Interviewer: The target is a DUF721 domain-containing protein from Capnocytophaga.

Target sequence: MSSYNLRYNSETPLKDVILAIFKRYNLNYGIDKVRVKEAWVEVMGKTIVRYTVNVRLQGSRLYVTLNNASLREDLNYGKSKLVNMLNEHLQKEVVKDIIFL

Starting minibinder sequence: SYIMRELKILGKEVNKIEKIVSKGGLTEAEKEKYMKILDPIIGELIKLQMPGLRSSKEDFKAARDLANQATSIYDVAEQ

Backbone model:
Amino acid sequence: MSSYNLRYNSETPLKDVILAIFKRYNLNYGIDKVRVKEAWVEVMGKTIVRYTVNVRLQGSRLYVTLNNASLREDLNYGKSKLVNMLNEHLQKEVVKDIIFL
Amino acid sequence: SYIMRELKILGKEVNKIEKIVSKGGLTEAEKEKYMKILDPIIGELIKLQMPGLRSSKEDFKAARDLANQATSIYDVAEQ
């Protein structure tokens, strides 16, 4: 009967488990937001970063604002490769799509 | 590949300019001279990085790394 209390806390309230999951999810997402901006700089390089106005992660979509139309078109043409390169650098499937603005 | 051949040619020029600038002692006019030479080289490296992103990941990274090196010469010159 009380064997659950002696072995491991299997009586942990469901609310506590759910809250712990939410806290872990929010921390990981917050870390991913920071790491993806760093990944953009490392993967794309200093030269392209000079044209980058903003990088933000919303869900699994990366929104990248560029101040050069020709560069925007060139990057958009190859965005599936960029998604793969970013996730490879991150060693995690953080980004599913890139939206160039 | 044609990309690697072009990177070798441009890399020799970037290395030459890097040596000159890193020695220091350049006047502002001399710094501007080398930055004017470097501008088209950086432009070409961006194009080699961006050939529709159909190039291999290795070609992309090689072009990026050389472009980083070239862009860093501006940072040294601005110091």

Designer: Every structure and binding change here is a computational prediction, not an observation.

Interviewer: The binder's asparagine 15, in helix 1, has no steady target contact. Is swapping it to aspartate expected to increase affinity?

Designer: No, a large decrease is expected. The variant has no reliable bound pose, which the contacts don't explain.

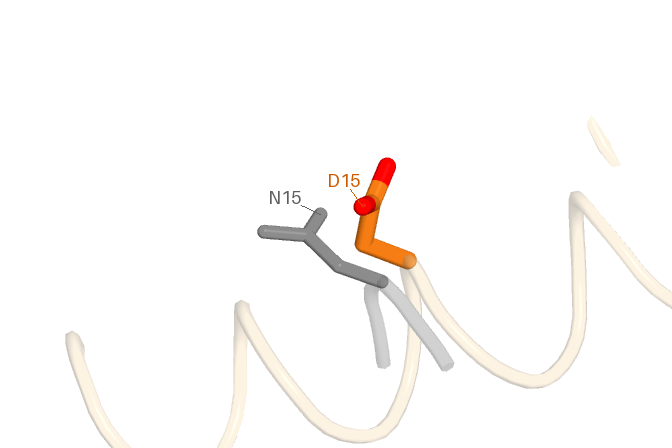
Asparagine 15 to aspartate on the parent's pose, with the old side chain gray, the new one orange and no target residue (blue in close-ups) near enough to draw. Throughout, dashed lines are the polar contacts of just the one model drawn; the description keeps to bonds found in a majority of the models.

Interviewer: Binder Phe60, in helix 3, rests against the target's Val43, Met44, Leu82 and Met85. Phenylalanine 60 to valine: good idea or bad?

Designer: Bad idea; predicted binding drops sharply, and no convincing complex emerges. Valine is probably too short to cover that hydrophobic patch.

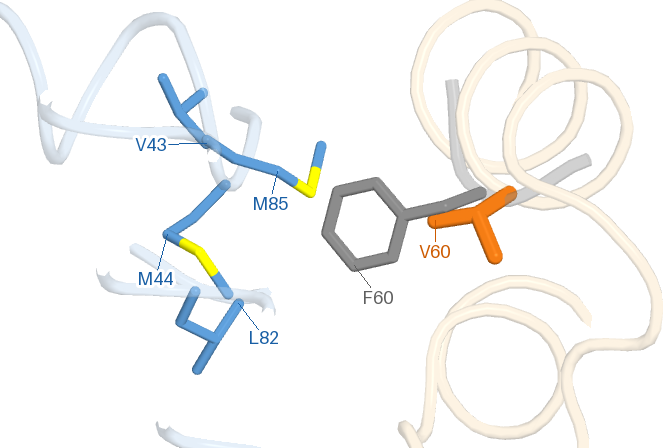
Phenylalanine 60 to valine on the parent's pose, with target Val43, Met44, Leu82 and Met85.

Interviewer: Binder Ile46, in helix 2, leans on target Thr47. Estimate whether isoleucine 46 to aspartate improves, impairs or maintains binding.

Designer: It likely impairs it badly, leaving the binding mode uncertain. Burying a charge in place of a nonpolar contact may cost too much.

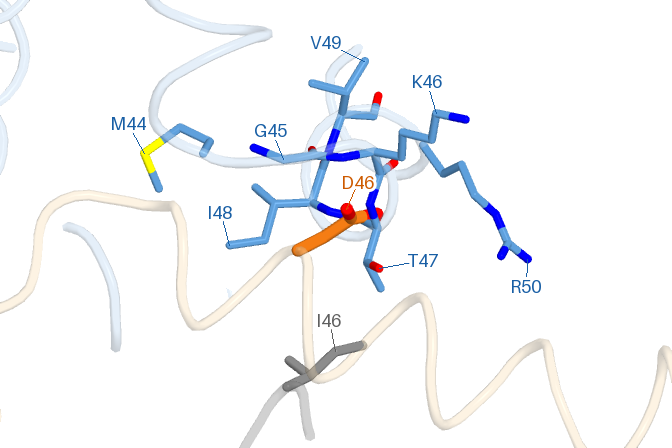
Isoleucine 46 to aspartate on the parent's pose, beside target Met44 through Arg50.

Interviewer: Back at the binder's hydrophobic contact with Val43, Met44, Leu82 and Met85, how would you classify phenylalanine 60 to tryptophan?

Designer: Affinity-enhancing, by prediction, so this becomes the parent sequence. Trp60 sits against target Met44 and Met85. The contacts alone don't explain the gain: it touches fewer residues, and hydrogen bonds from binder Ser55 to target Lys81 and binder Arg64 to target Val43 disappear. Perhaps the broader ring buries more surface between the methionines.

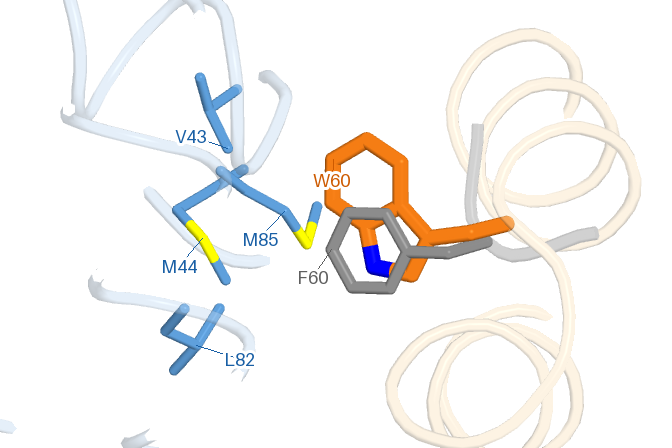
Phenylalanine 60 to tryptophan, with target Val43, Met44, Leu82 and Met85.

Interviewer: Binder Leu53, in helix 2, now touches target Gly78 and Leu82, while binder Lys57, in helix 3, forms a salt bridge with target Glu88. Should leucine 53 to threonine plus lysine 57 to histidine raise affinity?

Designer: No, a steep fall is expected, with no dependable pose. Threonine is smaller and more polar, and histidine is mostly uncharged, so either could be responsible.

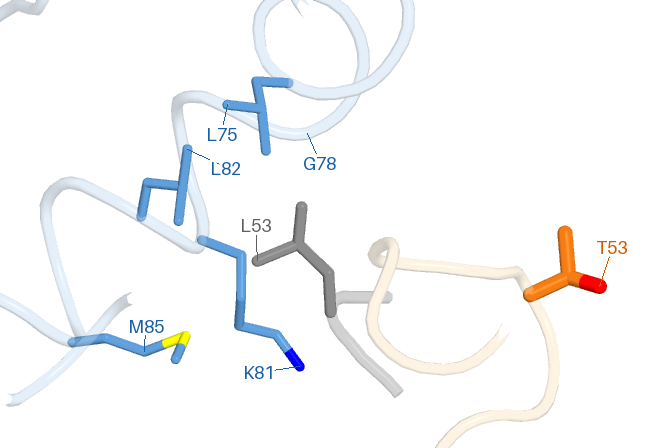
Leucine 53 to threonine on the parent's pose, with target Leu75, Gly78, Lys81, Leu82 and Met85.

Interviewer: What about leucine 53 to tryptophan, at that Gly78 and Leu82 contact, with tyrosine 74 to glutamine, where binder helix 3 grazes target Arg50? Good idea or bad?

Designer: Bad idea; modelled binding is much weaker. Trp53 lies against target Tyr77 instead. Gln74 hydrogen-bonds to Arg50, binder Gln49 reaches target Ile48, and the Ser55 bond to Lys81 returns. Tryptophan may not fit leucine's space, though the two swaps can't be separated.

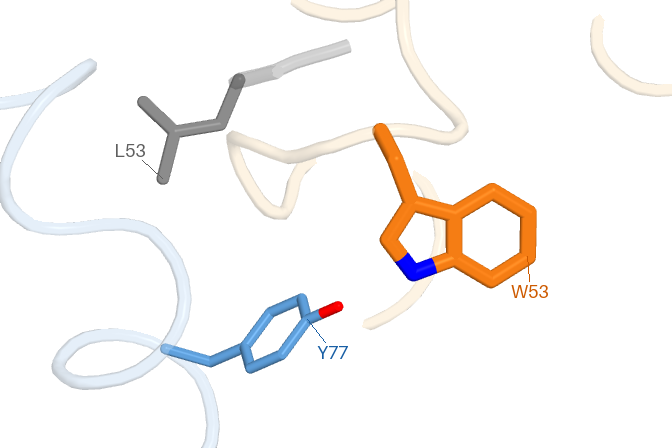
Leucine 53 to tryptophan, with the parent laid onto the new pose, near target Tyr77.

Interviewer: Binder Met50, in helix 2, lies against target Asp74 and Leu75. What is your estimate for methionine 50 to isoleucine?

Designer: It likely impairs binding. Ile50 keeps Asp74 but loses Leu75, although binder Gln49 picks up target Ile48. A shorter, branched side chain seems to lack methionine's reach.

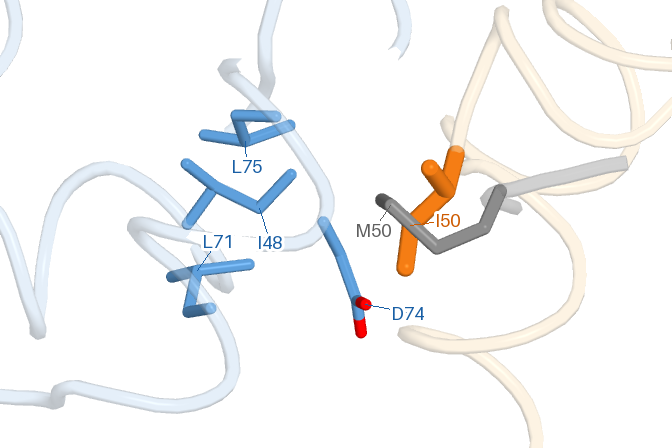
Methionine 50 to isoleucine, with target Ile48, Leu71, Asp74 and Leu75.

Interviewer: Classify leucine 53 to tyrosine, alone, at the binder's contact with Gly78 and Leu82.

Designer: Strongly affinity-reducing in the prediction. Tyr53 finds no lasting target contact, though binder Gln49 again touches target Ile48. Glycine leaves a shallow hollow on a helix, which may suit leucine better than a long, rigid ring.

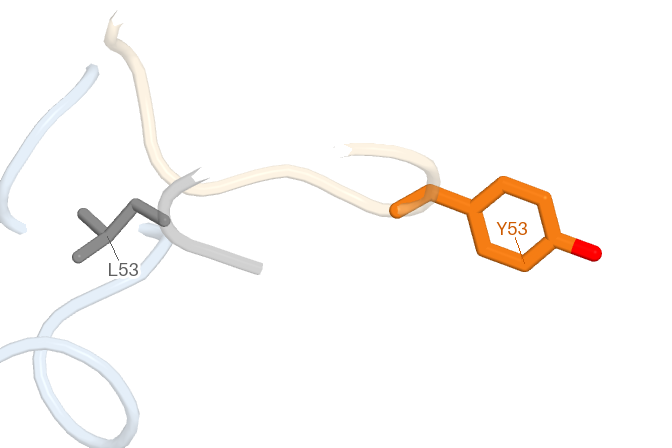
Leucine 53 to tyrosine, with the parent laid onto the new pose and no target residue close enough to draw.

Interviewer: Binder Gln49, in helix 2, hydrogen-bonds to the backbone of target Met44. Is glutamine 49 to arginine expected to increase affinity?

Designer: No, a decrease is expected. Arg49 keeps that bond and touches target Ile48, while binder Asn68 loses target Gly45. Extra bulk and charge beside a hydrophobic patch might shift the neighbouring helix.

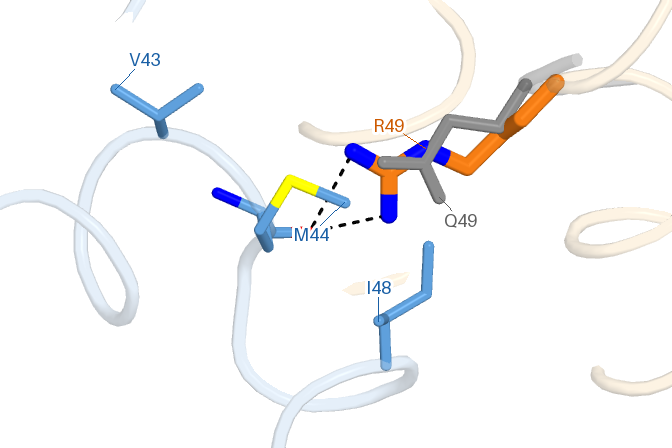
Glutamine 49 to arginine, with target Val43, Met44 and Ile48.

Interviewer: And leucine 53 to valine, facing the same Gly78 and Leu82: good idea or bad?

Designer: Bad idea; computed binding plunges, and the complex is poorly defined. Valine probably falls short and is less suited to a helix. With the tyrosine result, this suggests shape matters here as much as hydrophobicity.

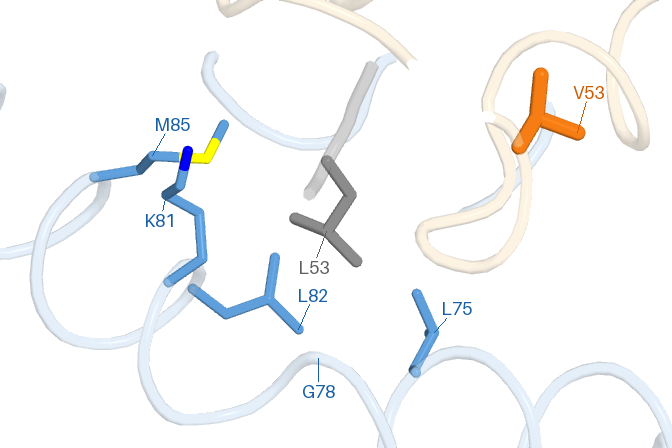
Leucine 53 to valine on the parent's pose, with target Leu75, Gly78, Lys81, Leu82 and Met85.

Interviewer: Estimate methionine 50 to asparagine with serine 72 to lysine. The methionine touches target Asp74 and Leu75, and the serine, in binder helix 3, hydrogen-bonds to target Lys46.

Designer: They likely impair binding severely, and no trustworthy pose results. Asparagine gives up nonpolar reach, and lysine puts a positive charge beside Lys46. Either or both may matter.

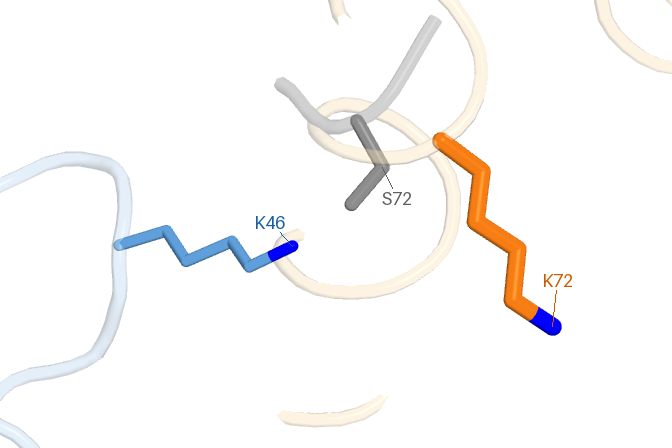
Serine 72 to lysine on the parent's pose, beside target Lys46.

Interviewer: Binder Trp60 rests on target Met44 and Met85. How does tryptophan 60 to lysine classify?

Designer: As heavily affinity-reducing, by prediction. The binder adopts a different pose, with Lys60 holding no stable contact. As with valine, the patch appears to miss a large aromatic side chain.

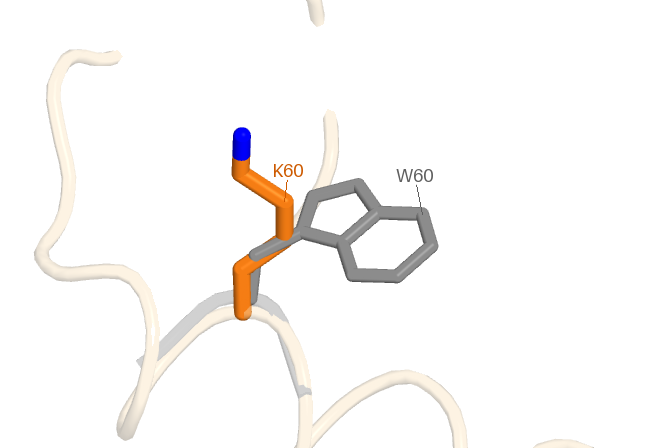
Tryptophan 60 to lysine, with the parent laid onto the new pose and no target residue within drawing range.

Interviewer: Is methionine 50 to tryptophan, at the binder's contact with Asp74 and Leu75, expected to strengthen binding?

Designer: No, a large loss is expected, with no credible docking. Since isoleucine also fares worse, the site seems to prefer a slim, flexible chain over branching or bulk.

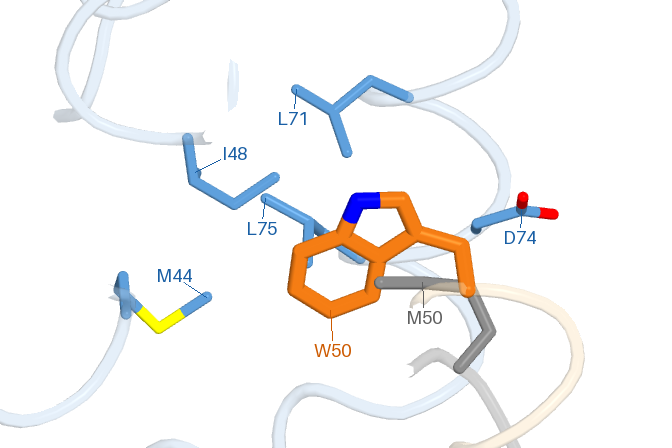
Methionine 50 to tryptophan, with target Met44, Ile48, Leu71, Asp74 and Leu75.

Interviewer: Binder Arg54, in helix 2, lies along target Tyr77, and binder Asp75, in helix 3, just brushes target Lys46. Arginine 54 to tyrosine with aspartate 75 to tyrosine: good idea or bad?

Designer: Bad idea; predicted binding falls a long way. Tyr54 leaves Tyr77 and only skims target Lys81. Tyr75 settles against target Arg50, which binder Thr71 releases, and binder Gln49 gains target Ile48. Losing Tyr77 may be the cost, but this pair can't establish that.

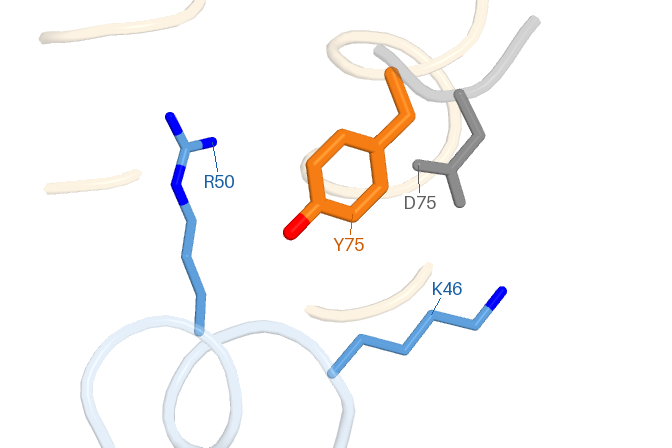
Aspartate 75 to tyrosine, with target Lys46 and Arg50.

Interviewer: Binder Asn68, in helix 3, touches target Gly45 and Lys46 and hydrogen-bonds to the Lys46 backbone. Estimate asparagine 68 to aspartate together with aspartate 75 to tyrosine, again replacing that faint Lys46 contact.

Designer: They likely improve binding greatly, and this variant becomes the parent sequence. Asp68 keeps the old contacts and adds hydrogen bonds to target Thr47, including its backbone. A target helix begins there, and exposed backbone NH groups at a helix start often welcome a negative charge.

Tyr75 both lies against target Arg50 and hydrogen-bonds to it, while binder Thr71 lets go of it. Binder Arg54 gains a backbone bond to target Lys81, and binder Arg64 recovers its bond to target Val43. Neither swap appears alone, so the credit belongs to the pair.

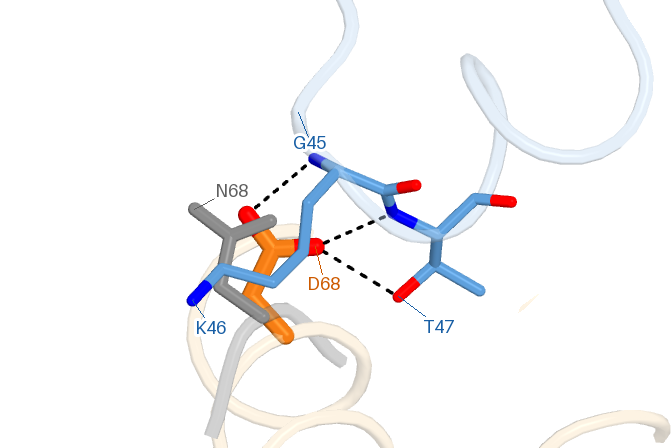
Asparagine 68 to aspartate, with target Gly45, Lys46 and Thr47.

Interviewer: Classify isoleucine 20 to alanine plus arginine 54 to leucine. Ile20, in binder helix 1, has no regular target contact, while Arg54 engages target Tyr77 and Lys81.

Designer: Predicted to be strongly affinity-reducing. Ala20 stays off the target, and Leu54 scarcely reaches Lys81. Binder Leu53, Lys57 and Trp60 lose target Gly78, Met85 and Ile48 respectively, though binder Thr71 regains target Arg50. Both variants replacing Arg54 lose Tyr77, hinting that arginine matters, but alanine could also loosen the binder's fold.

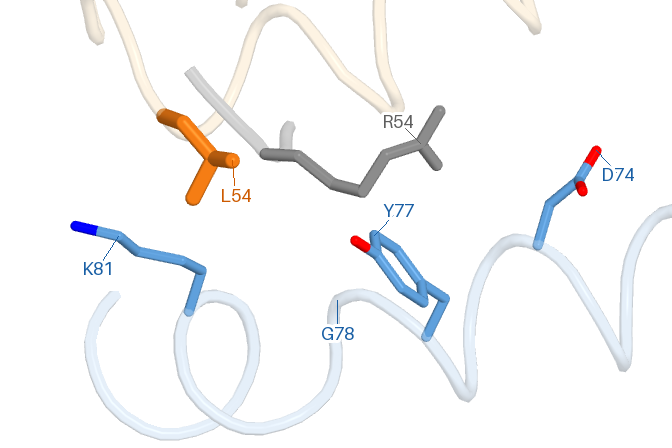
Arginine 54 to leucine, with target Asp74, Tyr77, Gly78 and Lys81.

Interviewer: Binder Arg64, in helix 3, hydrogen-bonds to the backbone of target Glu42 and Val43 and touches Met44 and Gly45. Is arginine 64 to tryptophan expected to increase affinity?

Designer: No, a large decrease is expected. Trp64 still touches Met44 and Gly45, but bonds to the Val43 and Met44 backbone, losing Glu42. Binder Trp60 loses its Val43 bond and Ile48 contact, and Lys57 loses Met85. New salt bridges from binder Asp39 and Asp68 to target Arg50 and Lys46 don't compensate. Arginine probably suits the exposed carbonyls at this helix end better than a bulky neutral ring.

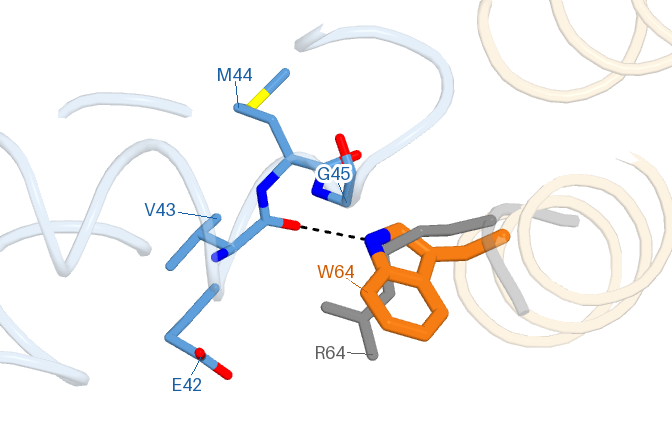
Arginine 64 to tryptophan, with target Glu42, Val43, Met44 and Gly45.

Interviewer: Which design comes out best overall?

Designer: The one carrying phenylalanine 60 to tryptophan, asparagine 68 to aspartate and aspartate 75 to tyrosine. It is predicted to bind far better than the starting design, with a confidently modelled interface.

Final sequence: SYIMRELKILGKEVNKIEKIVSKGGLTEAEKEKYMKILDPIIGELIKLQMPGLRSSKEDWKAARDLADQATSIYYVAEQ

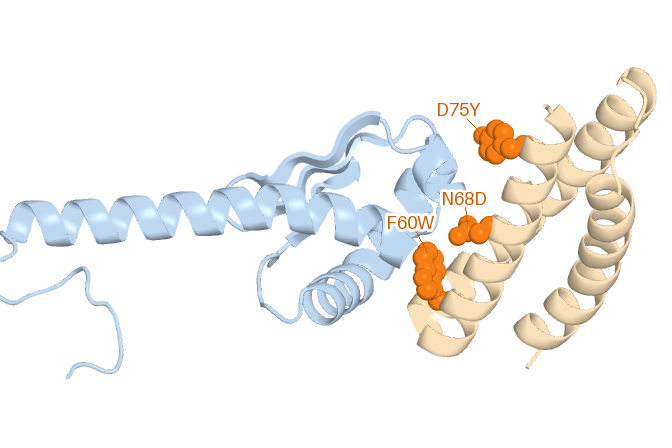
The final complex, with the target pale blue, the binder pale orange and the side chains that differ from the start as orange spheres.

Interviewer: What does this target want from a binder?

Designer: The predictions favor well-fitted hydrophobic side chains from binder helices 2 and 3. That means a large aromatic at 60, preferably tryptophan, against target Met44, Ile48 and Met85; flexible Met50 against Leu71, Asp74 and Leu75; Leu53 over Gly78 and Leu82; and nonpolar Ile46 against Thr47 and Tyr51.

Around these, they favor binder Arg64 bonding to the target's Glu42 and Val43 backbone, and the pairing of Asp68 at Lys46 and Thr47 with Tyr75 at Arg50. Binder Arg54 on Tyr77, Lys57 beside Glu88 and Ser72 at Lys46 look worth keeping, though they change only in paired swaps.

They disfavor charge at binder positions 46 and 60, valine at 60, rings or short branched side chains at 50 and 53, arginine at 49 and tryptophan at 64. Even a swap away from the interface, like asparagine 15 to aspartate, can carry a large predicted cost.